Designing a minibinder against carbon monoxide dehydrogenase

This site on carbon monoxide dehydrogenase from a Deltaproteobacteria bacterium asks a binder to cover a largely nonpolar surface of helices, strands and loops while accommodating the charged side chains among them.

Target sequence: MIFDGKIDLDVPLQKAWDFLIDINKFSTCLPGIDEVKQIDDKTFDGMISANVGPISGKFNFRSTILESRPPEQMVVRTQGTDTVTKSTVNADMTVDLHSMSETKSQMDYKADVQIKGRLGILGDMVLRATATLILQEFTRRLRKGLGEQV

Starting binder, with two helices and 63 residues: LVELVRSAYPEAQRIYDRLQAELDSGLLGEGEARENRYLKGIVSSILRMDKRALDEAEAAARQ

Co-folded model of the target and the binder:
């Protein structure tokens, strides 16, 4: 499943890049993030928690930076497990930053997501809609963290 | 976003109904029932989005 989009940011390219590479700042944009642990220069473990009705869902993941071309591109591979269904999620993500002006930048993302297990029964349309809602909240938090007025 | 979420409603409703029918059958083990309730909860987040709220968000985005 391919998932892509563009996020316009009211900050210069370098500021957007510096924010995205700082795991302590970046992680604040992830809805439900409980902990992030840097394993080495390129590898992070994390856990995302969400209450889904009476059931607490947890998603444990490891992200690895496969490529980094500062300040413009990062390629990340994420592997994770949903603890309720034991489903696995694998995502290869490319993030490209573009300068639009001295005060504006754009983040282009593309993710190739593979889901194995019962989580996959939700189907492409439900999963895509869910991911889009999560991304909307991520974008709101990203802009707030960068100090943008919205 | 509103258009994408709305396009998912028929599939979300079918999946919700299937998960609920399986729960109502009494045939699921404890682990399976817990998984069904979890998956139903995820699908419910799509279904619970108020059509009026989505329409208002869409209208505001045009202005």
């Amino acid at each position: 499943m391919i998932f892509d989009g563009k996020i316009d940011l009211d900050v210069p390219l370098q500021k957007a890049w510096d924010f995205l590479i700082d795991i302590n700042k970046f992680s604040t944009c992830l809805p439900g993030i409980d902990e992030v642990k840097q394993i080495d220069d390129k590898t992070f473990d994390g856990m995302i928690s969400a209450n889904v009705g009476p059931i607490s869902g947890k998603f444990n993941f490891r992200s690895t930076i496969l490529e980094s071309r500062p300040p413009e591109q990062m390629v990340v591979r994420t592997q994770g497990t949903d603890t309720v269904t034991k489903s696995t999620v694998n995502a290869d993500m490319t993030v490209d930053l573009h300068s639009m002006s001295e005060t504006k930048s754009q983040m282009d993302y593309k993710a190739d997501v593979q889901i194995k297990g019962r989580l996959g029964i939700l189907g492409d349309m439900v999963l895509r809609a869910t991911a889009t809602l999560i991304l909307q909240e991520f974008t709101r938090r990203l802009r707030k963290g960068l100090g943008e007025q919205v | 976003l509103v258009e994408l979420v709305r396009s998912a409603y028929p599939e979300a409703q079918r999946i919700y109904d299937r998960l609920q029918a399986e729960l109502d059958s009494g045939l699921l083990g404890e682990g399976e029932a817990r998984e069904n309730r979890y998956l139903k909860g995820i699908v419910s987040s799509i279904l619970r989005m108020d059509k009026r709220a989505l329409d208002e968000a869409e209208a505001a985005a045009r202005q």

All structures are models, and computation, not experiment, decides whether a mutation strengthens, weakens or maintains binding. Each step is compared with the parent, the best design so far. Mutated residues belong to the binder, and the residues they touch belong to the target.

The first step puts phenylalanine in place of both Leu4, which rests on Arg128 and Thr132, and Asp50, which has no stable contact. Predicted affinity is much higher, and this becomes the parent. Phe50 lies against the target's Val126, Ala129, Thr130 and Leu133, while Phe4 only grazes Ala129. Covering that mostly nonpolar helical face is the likelier source of the gain.

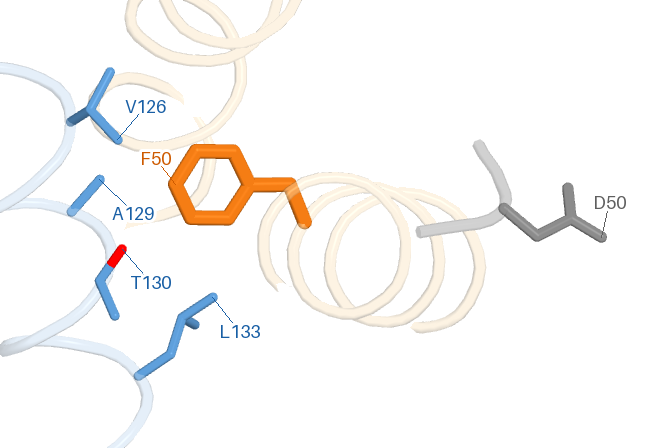
Phenylalanine in place of Asp50 near target Val126, Ala129, Thr130 and Leu133, with the old side chain gray, the new orange and the target blue. Here and below, any dashes link polar atoms that lie close in one sampled model; the discussion ignores those that don't recur across predictions.

Next come serine in place of Ile42, which brushes Leu119, and asparagine in place of Arg48, which makes no contact. The pair is expected to hurt. Ser42 hydrogen-bonds to the target's Ser56 and Pro54 backbone, but these bonds may not repay the loss of nonpolar bulk.

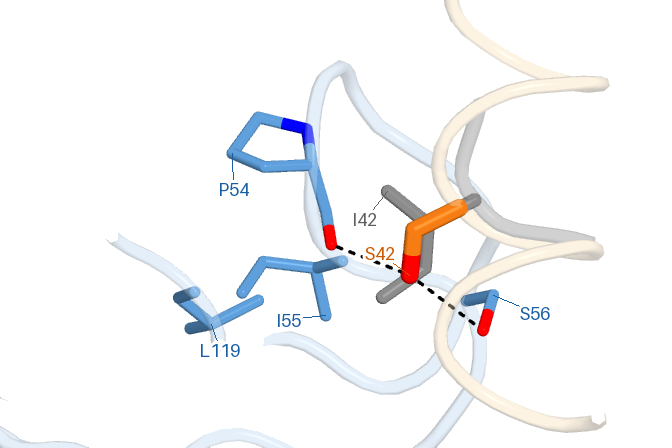
Serine in place of Ile42, with target Pro54, Ile55, Ser56 and Leu119.

Step three has leucine in place of Phe4, which grazes Ala129, and glutamine, tyrosine and lysine in place of Pro10, Arg37 and Arg52, all without steady contacts. The set is predicted to be advantageous and joins Phe50 in the new parent. Tyr37 reaches the target's Val52 and Ile55, and Leu4 settles on Ala129. The added packing may explain the gain, though removing a helical proline could also contribute.

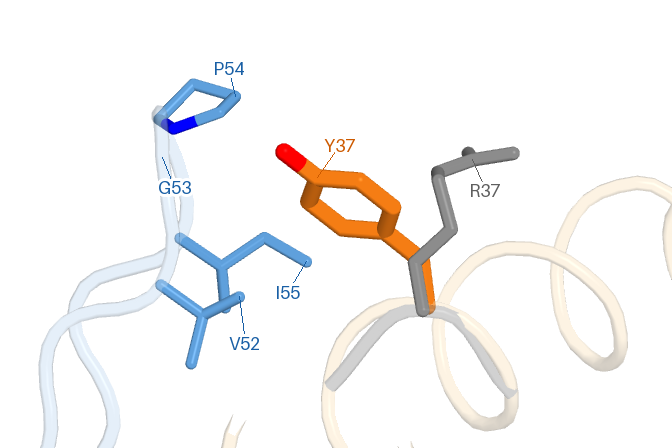
Tyrosine in place of Arg37, with target Val52, Gly53, Pro54 and Ile55.

Step four tries threonine in place of the noncontacting Val2 and aspartate in place of Phe50, which covers Val126, Ala129, Thr130 and Leu133. Predicted affinity is lower. Asp50 scarcely reaches Leu133 and Thr2 touches nothing, pointing to the lost ring as the cause.

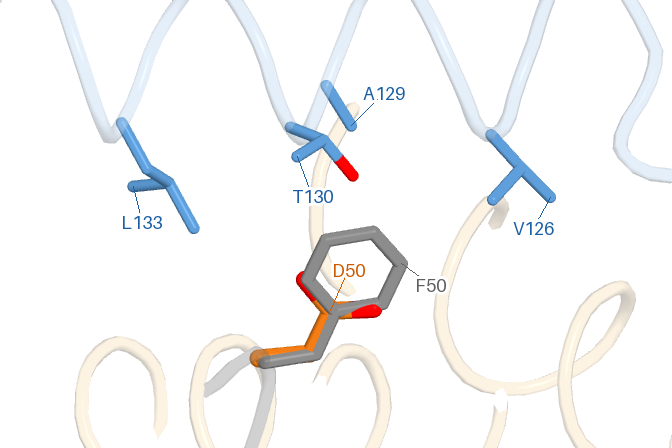
Aspartate in place of Phe50, with target Val126, Ala129, Thr130 and Leu133.

Tryptophan then goes in place of Tyr38, which hydrogen-bonds to Asp82 amid the target's Ala50, Val52, Ile55, Gly57, Val84 and Thr85. With it come serine in place of Leu1 (on Thr132), phenylalanine in place of Arg34 (on Ile55) and methionine in place of Val43 (grazing Leu122). The set is predicted to be tolerated, without displacing the parent. Trp38 keeps the hydrogen bond and most of the packing, so it seems a fair substitute. Phe34 adds Val84 and Met43 engages Leu122, while Ser1 loses Thr132.

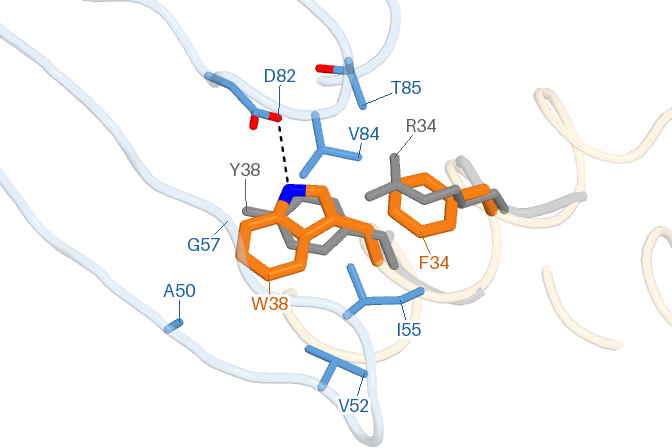
Tryptophan in place of Tyr38 and phenylalanine in place of Arg34, with target Ala50, Val52, Ile55, Gly57, Asp82, Val84 and Thr85.

Step six places lysine in place of Leu1, on Thr132, and aspartate in place of Glu22, which skims Arg118. Predicted affinity holds level. Neither new residue keeps a contact, suggesting that the old ones matter little.

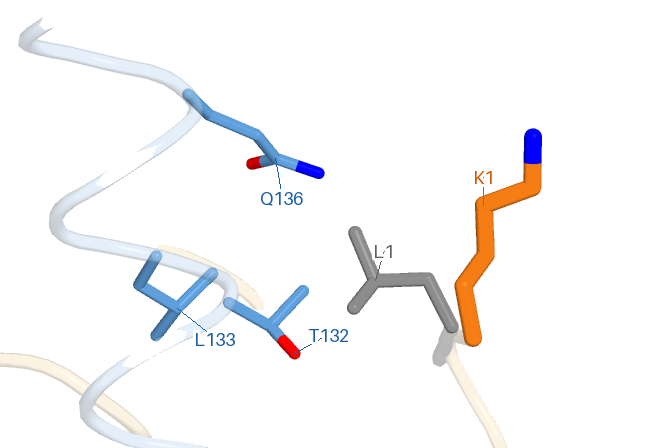
Lysine in place of Leu1, with target Thr132, Leu133 and Gln136.

Step seven combines glutamine in place of Glu11, on Val126, aspartate in place of Asn36, hydrogen-bonded to Arg118, and valine and glutamate in place of the noncontacting Ala33 and Ala59. Binding is expected to stay about the same. Gln11 keeps Val126, and Asp36 forms a salt bridge with Arg118, perhaps worth no more than the bond it replaces.

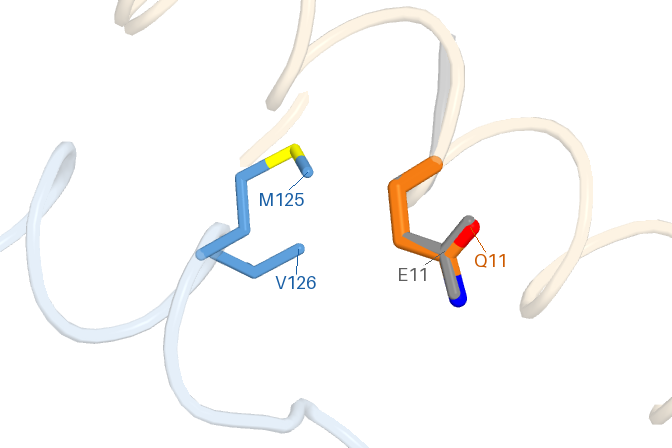
Glutamine in place of Glu11, with target Met125 and Val126.

Step eight brings tyrosine in place of Ala8 (on Met125), lysine in place of Asn36 (bonded to Arg118), phenylalanine in place of Ile42 (grazing the target's Ala50 and Val52) and isoleucine in place of Phe50 (on its helical patch). This is predicted to be severely damaging. No reliable binding arrangement emerges, so contacts cannot identify the cause.

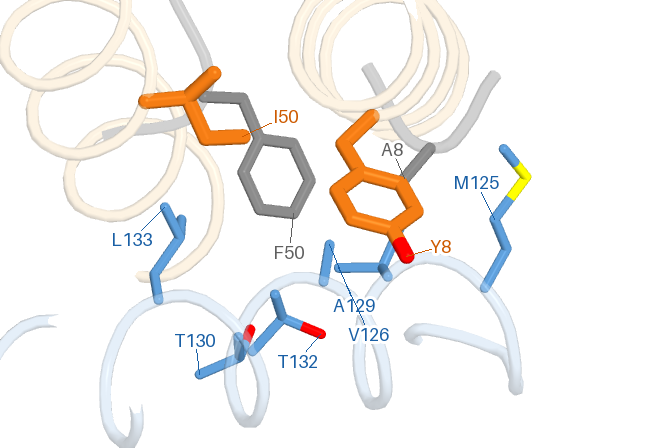
Tyrosine in place of Ala8 and isoleucine in place of Phe50, with target Met125, Val126, Ala129, Thr130, Thr132 and Leu133.

Asparagine next stands in place of Leu39, which lies against Thr85, Arg118 and Leu119. Alongside are phenylalanine in place of Leu1, on Thr132, and lysine and asparagine in place of Ala12 and Glu22, which skim Val126 and Arg118 respectively. Predicted affinity is far lower. The complex cannot be modelled with confidence, though making the well-packed position 39 polar is a plausible culprit.

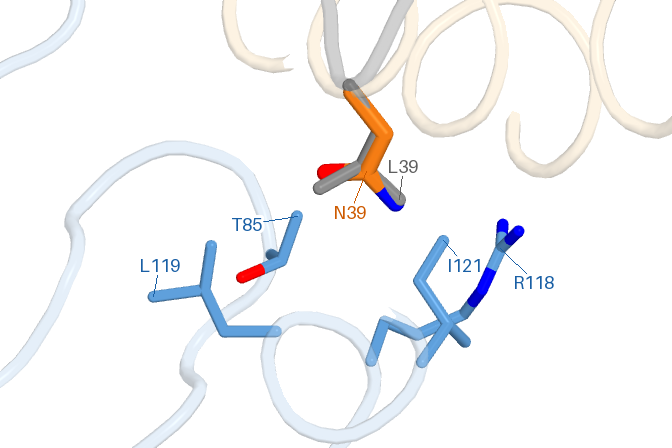
Asparagine in place of Leu39, overlaid on the parent's pose, with target Thr85, Arg118, Leu119 and Ile121.

Step ten uses valine in place of Leu4, on Ala129, and isoleucine in place of Ala8, on Met125. The pair is expected to hurt badly. Ile8 touches both Met125 and Ala129, but the binder's residues 1, 4, 5 and 7 lose their contacts. Extra bulk at position 8 may prop the helix away from the target.

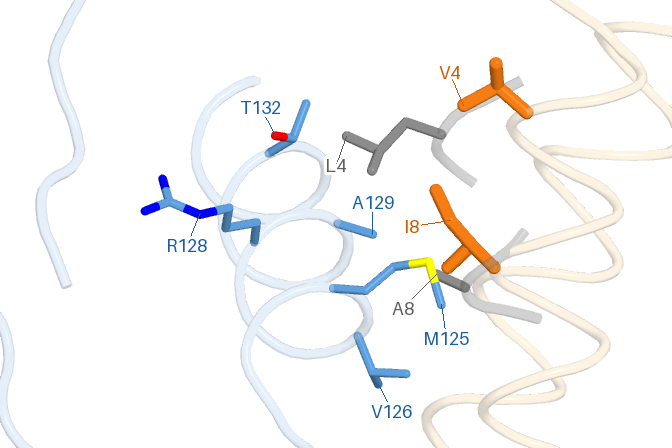
Isoleucine in place of Ala8 and valine in place of Leu4, with target Met125, Val126, Arg128, Ala129 and Thr132.

Step eleven has valine in place of Ser7 (on Met125), tyrosine in place of Ile15 (on Ile121 and Leu122), lysine in place of Asn36 (bonded to Arg118) and glutamate in place of Phe50 (on its helical patch). Predicted affinity falls steeply. Val7 and Tyr15 retain their partners, but Lys36 loses Arg118 and Glu50 hardly meets the patch. Both charges seem ill suited to their surroundings.

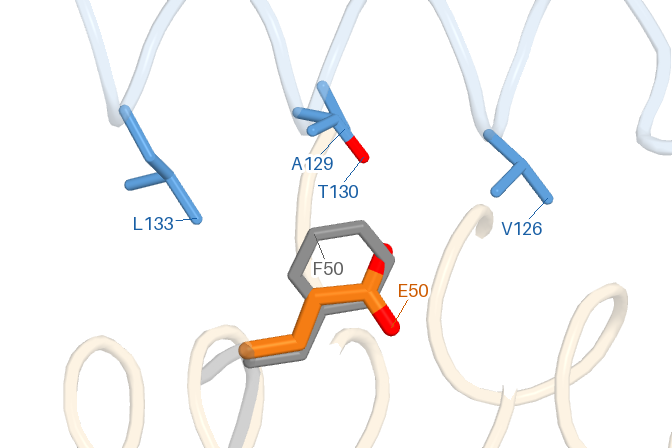
Glutamate in place of Phe50, with target Val126, Ala129, Thr130 and Leu133.

Then come aspartate in place of Arg34, on Ile55, and histidine in place of Tyr38, in its niche by Asp82. The pair is predicted to be damaging. His38 still bonds to Asp82, but neither residue packs against the target's Val52 or Ile55, suggesting that the bond needs nonpolar packing around it.

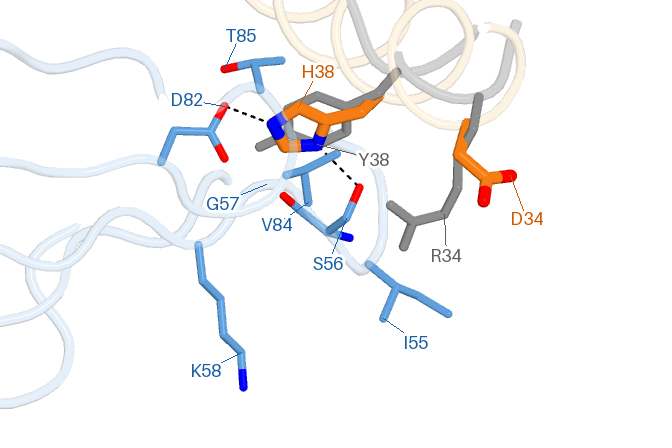
Histidine in place of Tyr38 and aspartate in place of Arg34, with target Ile55, Ser56, Gly57, Lys58, Asp82, Val84 and Thr85.

Step thirteen sets leucine in place of Ser7 (on Met125), methionine in place of Tyr38 (by Asp82), phenylalanine in place of Leu39 (on Thr85, Arg118 and Leu119) and isoleucine in place of Phe50 (on its patch). This is expected to hurt greatly. The model finds no dependable placement and blame cannot be divided, but nonpolar character alone seems insufficient.

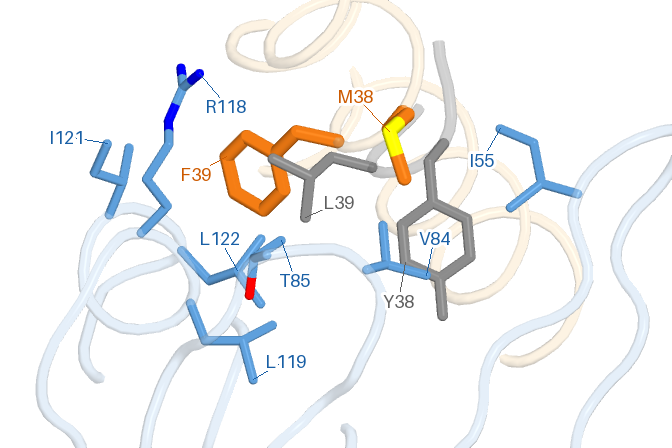
Methionine in place of Tyr38 and phenylalanine in place of Leu39, with target Ile55, Val84, Thr85, Arg118, Leu119, Ile121 and Leu122.

Step fourteen takes just glutamine in place of Glu11, on Val126, and aspartate in place of Asn36, bonded to Arg118. Predicted affinity is essentially unchanged. Gln11 stays on Val126, and the salt bridge reappears with no evident benefit.

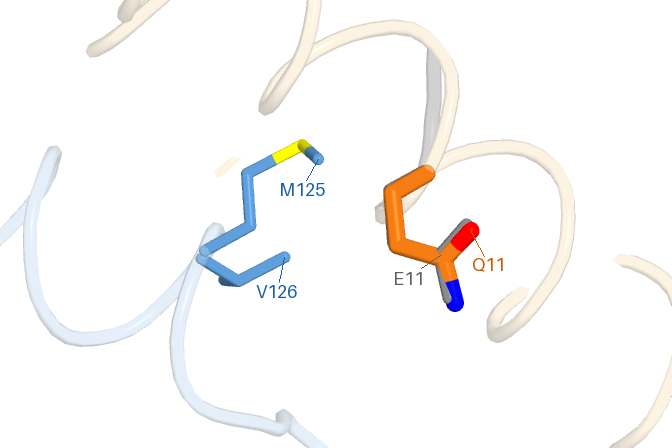
Glutamine in place of Glu11, beside target Met125 and Val126.

Step fifteen introduces threonine in place of both Ile15 (on Ile121 and Leu122) and Asn36 (bonded to Arg118), arginine in place of Glu32 (skimming Arg118) and methionine in place of Phe50 (on its patch). Predicted affinity is lower. Thr36 preserves the bond, but Thr15 keeps only Ile121, Met50 keeps only Val126, and Arg32 brings positive charge close to Arg118. Thinner packing and repulsion may both count.

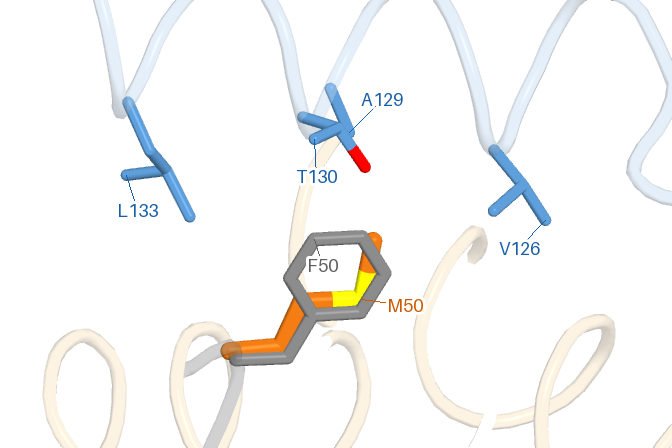
Methionine in place of Phe50, with target Val126, Ala129, Thr130 and Leu133.

Step sixteen pairs serine in place of the noncontacting Val2 with glutamine in place of Glu11, on Val126. Both together are predicted to be tolerated, and the parent stays. Ser2 touches nothing and Gln11 keeps Val126, so the charge at position 11 appears dispensable.

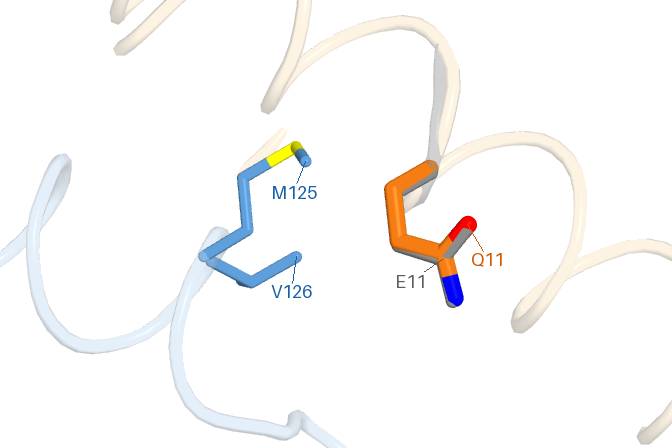
Glutamine in place of Glu11, shown with target Met125 and Val126.

Step seventeen has alanine in place of Leu4 (on Ala129), glutamine in place of Ser7 (on Met125), phenylalanine in place of Tyr38 (by Asp82) and lysine in place of Leu39 (on Thr85, Arg118 and Leu119). The set is predicted to be highly damaging. The binder shifts, Ala4 loses contact and Gln7 nearly does. Phe38, unable to bond to Asp82, lies on Ile55 and Arg118, while Lys39 moves to Ile121. Disturbing both neighboring anchors probably contributes.

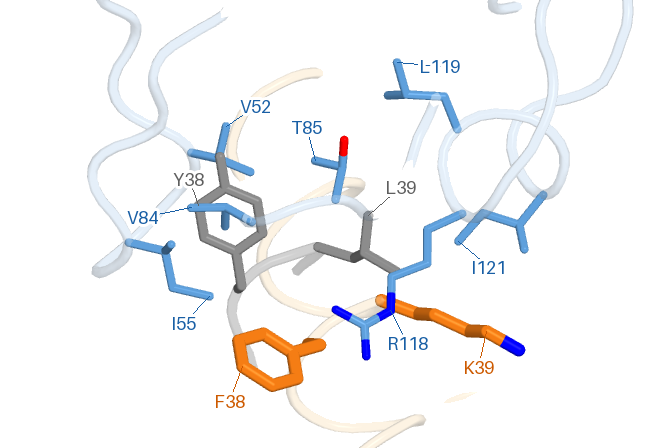
Phenylalanine in place of Tyr38 and lysine in place of Leu39, with target Val52, Ile55, Val84, Thr85, Arg118, Leu119 and Ile121.

The best design overall comes from step three. It differs from the start by Gln10, Tyr37, Phe50 and Lys52, and has a confidently modelled interface and much higher predicted affinity.

Final binder: LVELVRSAYQEAQRIYDRLQAELDSGLLGEGEARENYYLKGIVSSILRMFKKALDEAEAAARQ

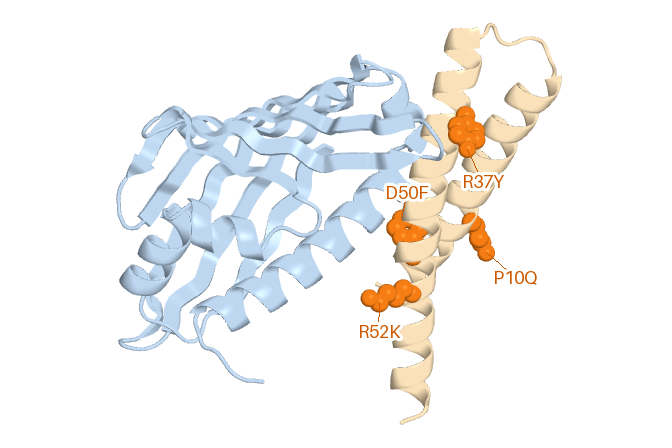
The final complex, with the target pale blue, the binder pale orange and side chains that differ from the start as orange spheres.

The predictions favor phenylalanine at binder position 50, covering the target's Val126, Ala129, Thr130 and Leu133, and a large aromatic hydrogen-bond donor at 38, facing target Asp82. With less certainty, since mutations come in groups, they favor tyrosine at 37 against target Val52 and Ile55, leucine at 4 and 39, isoleucine at 15 and 42, and a small residue at 8. Near target Arg118, the binder's Glu35 supplies a salt bridge, and asparagine or aspartate suits position 36. Binder positions 1, 2 and 11 appear forgiving. The models argue against positive charge at 32 or 36, acidic side chains at 50, polar ones at 39, and trading nonpolar packing for hydrogen bonds.